The awkward thing about this site is that it asks for two kinds of chemistry at once. Part of it is greasy, with isoleucine, valine, proline and phenylalanine side chains plus an exposed tryptophan. Threaded between them are lysines and arginines, which want acidic partners or at least no extra positive charge pressed against them. A small binder has to bury the first group without snubbing the second.

The target is a DUF2795 domain-containing protein from Nitrososphaerota, and the binder is a 63-residue minibinder that meets it with a short N-terminal loop and two helices. Every structure and every outcome below came out of a prediction model; nobody has tested any of this binding at the bench.

Target sequence: MYLDAARMEKFIKKGDLPPVTSSYGIDSLAEVLRDAVFPITKNELVKKHGWKLIDIDLKTRVPASVVLKQLRKESYRSINDVLAELRRRFETQE

Starting binder, the first parent sequence: SFEMTEEDRYEALDGRLDHIIEEVESGEIRSPEALREAIDELRAHTREATRAYREYLARRAAQ

## Mutant 1: E3K, H45A, A49R

Three substitutions went in together. In the parent sequence, binder Glu3, in the loop, only grazed target Val66. Binder His45, on helix 2, packed against target Trp51 and Leu53, and its side chain hydrogen-bonded to the backbone of Trp51. Binder Ala49, one turn further on, sat against target Leu53.

For the E3K, H45A, A49R variant, predicted affinity for the target relative to the parent sequence fell by a large margin, so the parent was kept. The model did not settle on a trustworthy arrangement, so there are no new contacts to read. Alanine at 45 can't make the histidine's side-chain hydrogen bond, which may have contributed, but the three changes can't be separated.

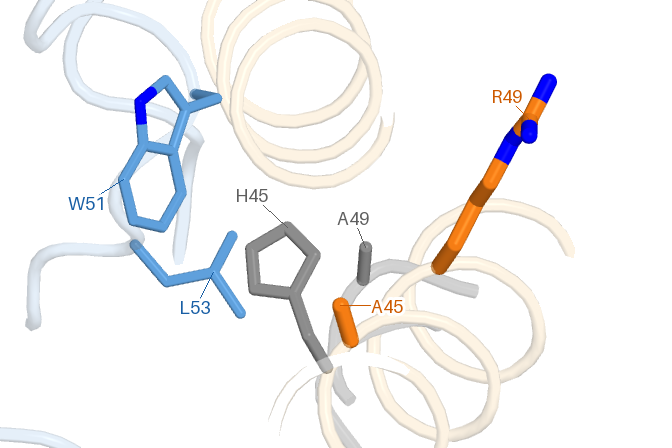
H45A and A49R laid onto the earlier design's pose, with old side chains gray, new ones orange, and the target's Trp51 and Leu53 blue. Only one of the repeated predictions is pictured each time, with dashes for its possible hydrogen bonds; only those that persist from model to model count as bonds in the text.

## Mutant 2: D8Q, G15M, H45I

Binder Asp8, on helix 1, packed against target Val66 and formed a salt bridge with target Lys69. Binder Gly15, on the same helix, lightly brushed target Trp51. His45 was replaced again, this time by isoleucine.

If the binder underwent D8Q, G15M and H45I, its complex with the target was predicted to form far less readily. The parent sequence stayed in place. Again the model gave no dependable pose. Glutamine is uncharged and can't keep a salt bridge to Lys69, a plausible part of the loss, though any of the three could be responsible.

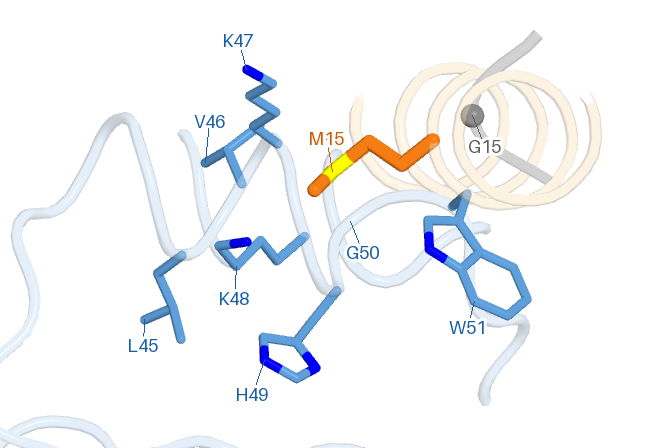
G15M laid onto the earlier design's pose, with the target's Leu45, Val46, Lys47, Lys48, His49, Gly50 and Trp51 drawn.

## Mutant 3: R9Y

Binder Arg9 is on helix 1, next to Asp8, but had no lasting contact with the target.

Here's the takeaway for R9Y: predicted binding improved, and by a lot. This mutant became the new parent sequence. The odd part is that Tyr9 didn't settle against the target either, so the contacts don't explain the gain.

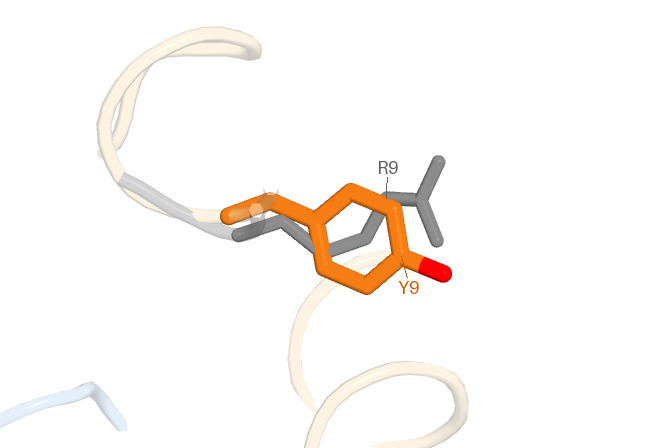
R9Y, with no target residue close enough to be drawn.

## Mutant 4: R51H

Binder Arg51, on helix 2, packed against target Leu17. The substitution swapped its long charged side chain for a shorter aromatic ring.

QC pass, mutant R51H, predicted affinity flag: flat. The parent sequence was retained. His51 still packed against target Leu17, so a similar contact survived the swap, which fits the unchanged ranking.

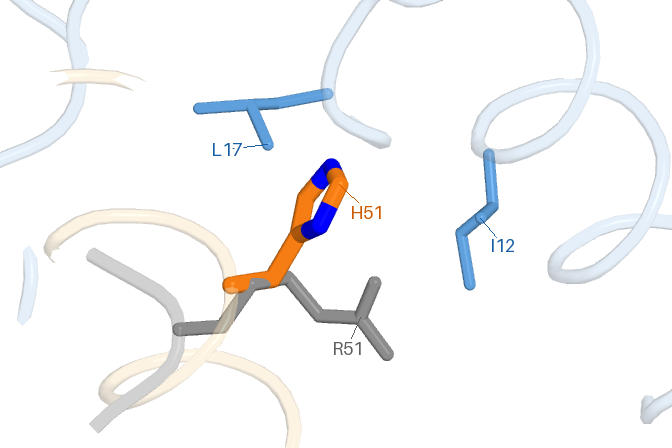
R51H, with the target's Ile12 and Leu17 drawn.

## Mutant 5: G15P

Here Gly15 of the binder, the helix 1 residue lightly touching target Trp51, was changed alone, to proline.

G15P in the binder, when compared with the parent sequence, produced much looser predicted binding, and was not carried forward. Pro15 packed against target Lys47. Meanwhile, binder Met4 lost its packing on target Pro63, His19 lost Trp51, and Glu22 lost a salt bridge with Lys48. Proline is a poor fit inside a helix, so a disturbed helix 1 is a reasonable guess.

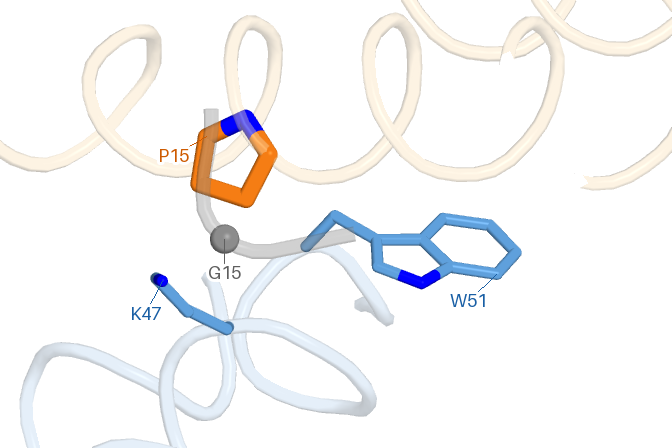
G15P, with the target's Lys47 and Trp51 drawn.

## Mutant 6: A12V

Binder Ala12, on the target-facing side of helix 1, packed against target Pro63. Valine is also nonpolar, just bulkier.

For the A12V variant, predicted affinity relative to the parent sequence fell sharply, so the parent remained. On paper the contacts looked richer: Val12 touched both Trp51 and Pro63 of the target, and binder Arg59 now packed on Thr60. The likely problem is size, with the extra bulk costing more than the added contact returned.

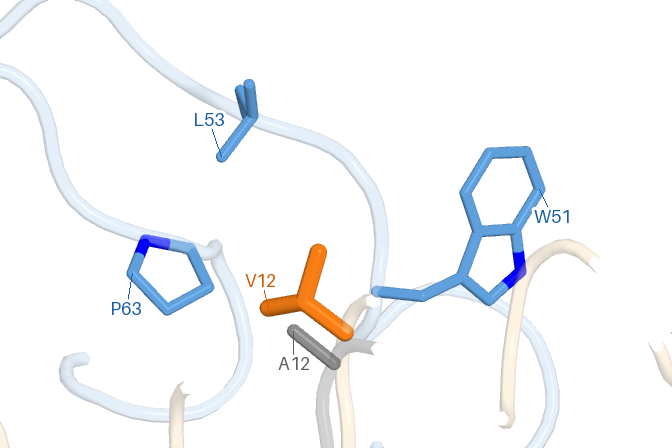
A12V, with the target's Trp51, Leu53 and Pro63 drawn.

## Mutant 7: E11Y, H19M, A52Q

Binder Glu11, on helix 1, formed a salt bridge with target Lys69. Binder His19, further along that helix, packed against target Trp51. Binder Ala52, on helix 2, sat against target Arg61.

If the binder underwent E11Y, H19M and A52Q, its complex was predicted to form much less readily. The parent sequence was unchanged. Tyr11 packed on target Val46, Ser65 and Lys69, Met19 stayed on Trp51, and Gln52 stayed on Arg61 while its side chain hydrogen-bonded to that residue's backbone. Binder Asp8 also gained a hydrogen bond to Ser65. Against that, Glu22 lost its salt bridge with Lys48, Arg59 lost its hydrogen bond to the Lys59 backbone, and Arg51 came close to the like-charged Arg61. Losing the acid opposite Lys69 probably hurt, but the combination hides each share.

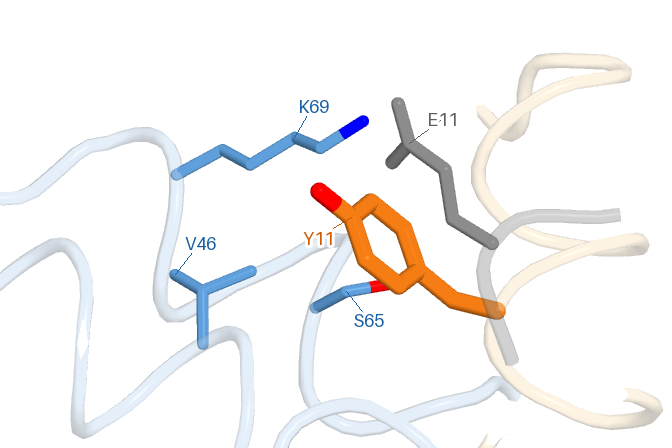
E11Y, with the target's Val46, Ser65 and Lys69 drawn.

## Mutant 8: R51Q

Binder Arg51, packed on target Leu17, was changed again, now to an uncharged polar residue.

Here's the takeaway for R51Q: predicted binding held steady, and the parent sequence stayed. Gln51 only skimmed Leu17. With histidine also neutral here, the arginine's contact seems to contribute little.

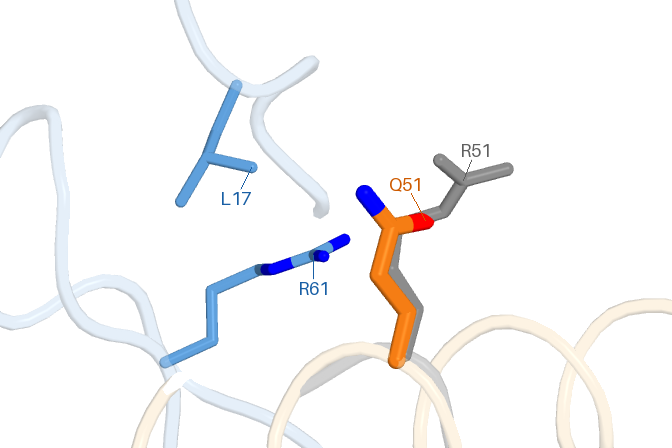
R51Q, with the target's Leu17 and Arg61 drawn.

## Mutant 9: D14A

Binder Asp14, on helix 1, had no lasting contact with the target. The substitution removed its charge and most of its side chain.

QC pass, mutant D14A, predicted affinity flag: up. It was a clear gain, and this became the new parent sequence. Ala14 touched nothing on the target. The changes were over on helix 2, where binder Glu48 now packed on target Val20 and its backbone hydrogen-bonded to Arg61, while binder Arg51 sat near the like-charged Arg61. How position 14 would bring that about isn't clear from the contacts.

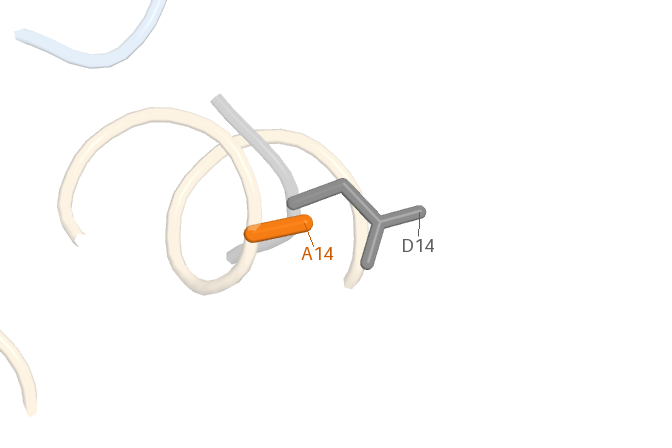
D14A, with no target residue close enough to be drawn.

## Mutant 10: F2D

Binder Phe2, in the N-terminal loop, packed against target Ile56, Val67, Arg89 and Phe90. Aspartate is smaller, charged and not aromatic.

F2D in the binder, when compared with the parent sequence, produced far looser predicted binding, so the parent was kept. Asp2 held no lasting target contact, the pose shifted, and the Glu48 backbone hydrogen bond to Arg61 disappeared. The likely reason is simple: a small acid can't fill in for an aromatic ring on a greasy patch.

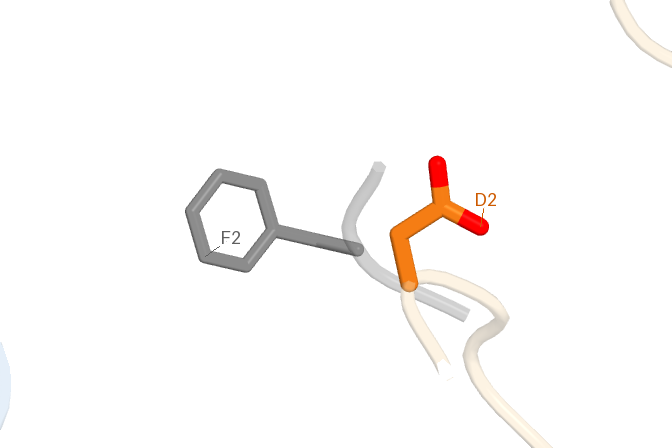
F2D, with the old binder laid onto the new pose and no target residue close enough to be drawn.

## Mutant 11: A52L

Binder Ala52, against target Arg61 on helix 2, was changed alone this time, to the larger, greasier leucine.

For the A52L variant, predicted affinity relative to the parent sequence fell, and the parent stayed. Leu52 packed on both Leu53 and Arg61 of the target. Binder Glu7 gained a salt bridge with Lys69, Asp8 a hydrogen bond to Ser65, and Glu48 packing on Leu53. In exchange, Phe2 lost Arg89, and Glu48 lost both Val20 and its backbone hydrogen bond to Arg61. Leucine's bulk may have pushed neighboring contacts out of place.

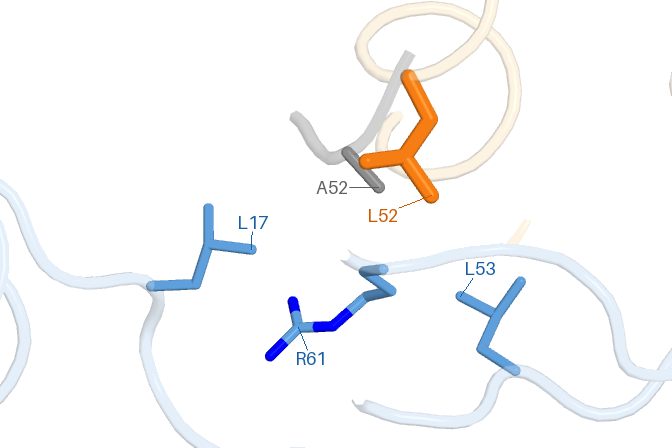
A52L, with the target's Leu17, Leu53 and Arg61 drawn.

## Mutant 12: E3N

Binder Glu3, the loop residue grazing target Val66, was changed to neutral asparagine.

If the binder underwent E3N, its complex was predicted to form about as readily. The parent sequence was retained. Asn3 grazed Val66 just as the glutamate had, so the negative charge here seems to matter little.

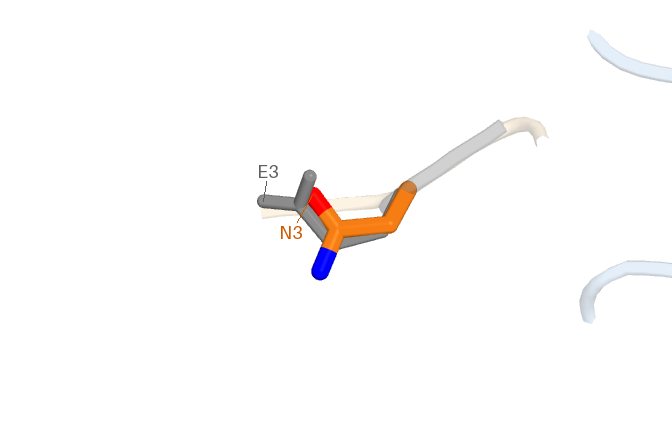
E3N, with no target residue close enough to be drawn.

## Mutant 13: D8L

Binder Asp8, packed on target Val66 and salt-bridged to Lys69, was changed by itself to leucine.

Here's the takeaway for D8L: predicted binding deteriorated badly, and the parent sequence stood. Leu8 packed on target Pro63 instead, in a different overall pose. A greasy side chain can't pair with the charge on Lys69, which probably accounts for some of the loss.

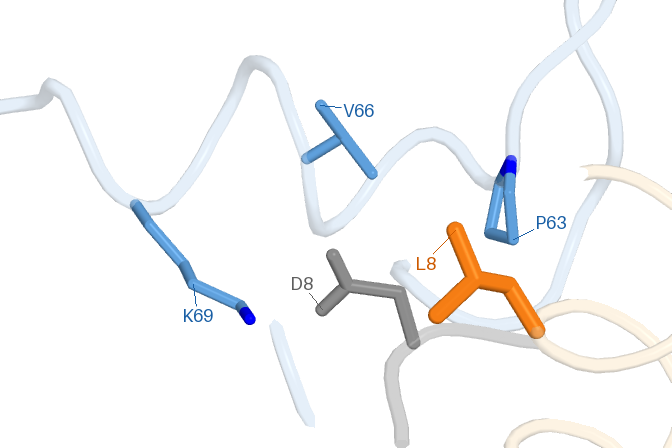
D8L, with the target's Pro63, Val66 and Lys69 drawn.

## Mutant 14: R16G, H45Y, A52E

Binder Arg16, on helix 1, packed against target Trp51. His45 packed on Trp51 and Leu53, and Ala52 on Arg61.

QC pass, mutant R16G, H45Y, A52E, predicted affinity flag: down, and far down. The parent sequence was kept. Gly16 hardly reached Trp51, Tyr45 kept only Leu53, and Glu52 packed on Arg61 with a side-chain hydrogen bond to its backbone. The pose shifted: binder Tyr9 picked up Pro63, Ala12 picked up Trp51 and Glu48 picked up Leu17, while Met4 lost Pro63 and Glu48 lost Val20 and its backbone hydrogen bond to Arg61. Weaker cover over Trp51 is a fair suspect, but no single substitution can be blamed.

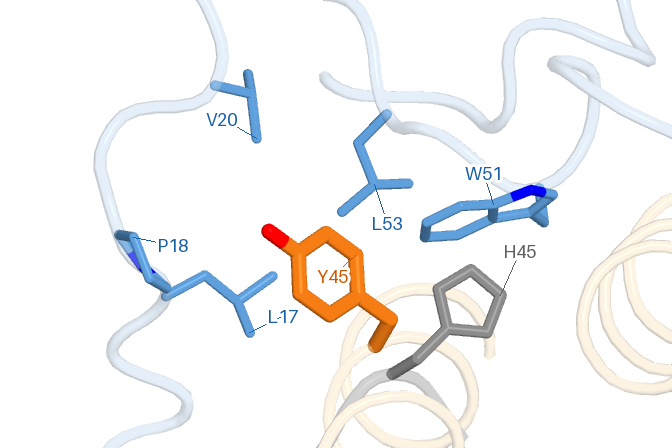
H45Y, with the old binder laid onto the new pose and the target's Leu17, Pro18, Val20, Trp51 and Leu53 drawn.

## Mutant 15: A12L, G15L, R16Q

All three sit on helix 1 of the binder. Ala12 packed on target Pro63, Gly15 brushed Trp51, and Arg16 packed on Trp51.

A12L, G15L and R16Q in the binder, when compared with the parent sequence, produced looser predicted binding, and the parent remained. Leu12 reached Trp51 and Pro63, Leu15 packed on Gly50 and Trp51, and Gln16 kept Trp51. His45 gained packing on Lys52 and hydrogen bonds to Tyr2 and the Trp51 backbone, but Asp8 lost its salt bridge with Lys69. Added bulk on helix 1 may have cost that charge pair.

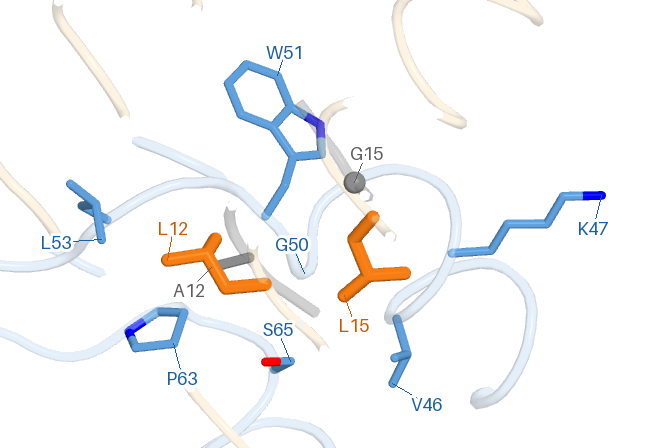
A12L and G15L, with the target's Val46, Lys47, Gly50, Trp51, Leu53, Pro63 and Ser65 drawn.

## Mutant 16: E7K, E25R, E28A

Binder Glu7 and Glu25, on helix 1, and Glu28, in the loop after it, had no lasting contact with the target. Together the substitutions removed three negative charges and added two positive ones.

For the E7K, E25R, E28A variant, predicted affinity relative to the parent sequence rose clearly, and it became the new parent. None of the new residues touched the target. The one gain was the His45 side-chain hydrogen bond to the Trp51 backbone. The contacts don't show why the change helped, or which substitution mattered.

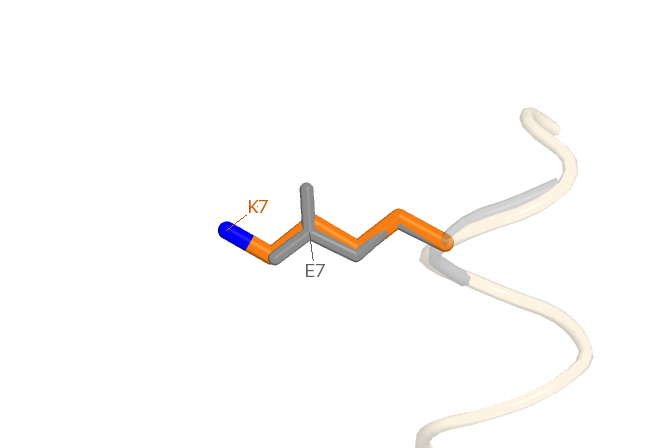
E7K, with no target residue close enough to be drawn.

## Where it ended up

The overall best was this last mutant, which carries E7K, R9Y, D14A, E25R and E28A. It was predicted to bind far better than the starting design.

Final binder sequence: SFEMTEKDYYEALAGRLDHIIEEVRSGAIRSPEALREAIDELRAHTREATRAYREYLARRAAQ

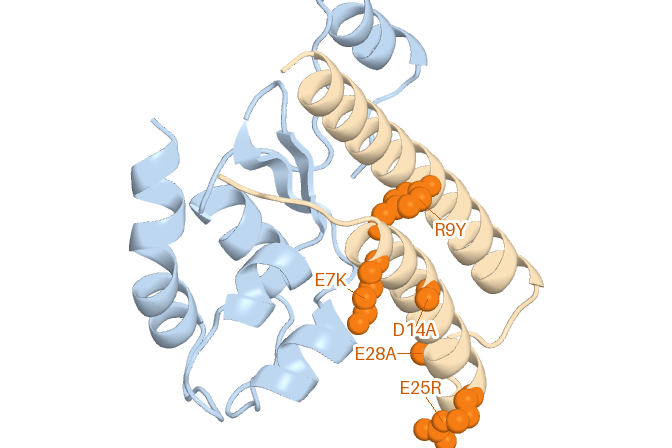
The whole final complex, with the target pale blue, the binder pale orange, and side chains that differ from the start shown as orange spheres.

## What this target wants from a binder

The predictions favor a large aromatic residue at binder position 2, where Phe2 covers the target's Ile56, Val67, Arg89 and Phe90. A small acid there was heavily penalized.

They favor an acid at position 8, facing target Lys69: leucine alone did badly, and glutamine did badly in a combination. Glu11 pairs with the same lysine and looks worth keeping, but it was only changed alongside other residues.

Around target Trp51 and Leu53, keep helix 1 slim. Valine at 12 was costly by itself, and leucine there was part of a losing set. Proline at 15 was costly alone, and methionine and leucine lost in company. His45 makes a side-chain hydrogen bond to the Trp51 backbone in the final model. Alanine, isoleucine and tyrosine all appeared there in losing mutants, but never alone, so that case is suggestive only. The same caution covers Arg16, His19 and Ala49.

At position 52, against target Arg61, small looks best. Leucine lost alone, and glutamine and glutamate lost in combinations, even though all three kept touching Arg61. More contact was not the same as better predicted binding.

Positions 3 and 51 look tolerant: asparagine at 3, and histidine or glutamine at 51, changed little.

Finally, all the predicted gains came from residues that don't touch the target. R9Y and D14A helped individually, while E7K, E25R and E28A helped as a set. The predictions favor leaving the working contacts alone and exploring the binder's non-contacting positions, without yet saying why those changes help.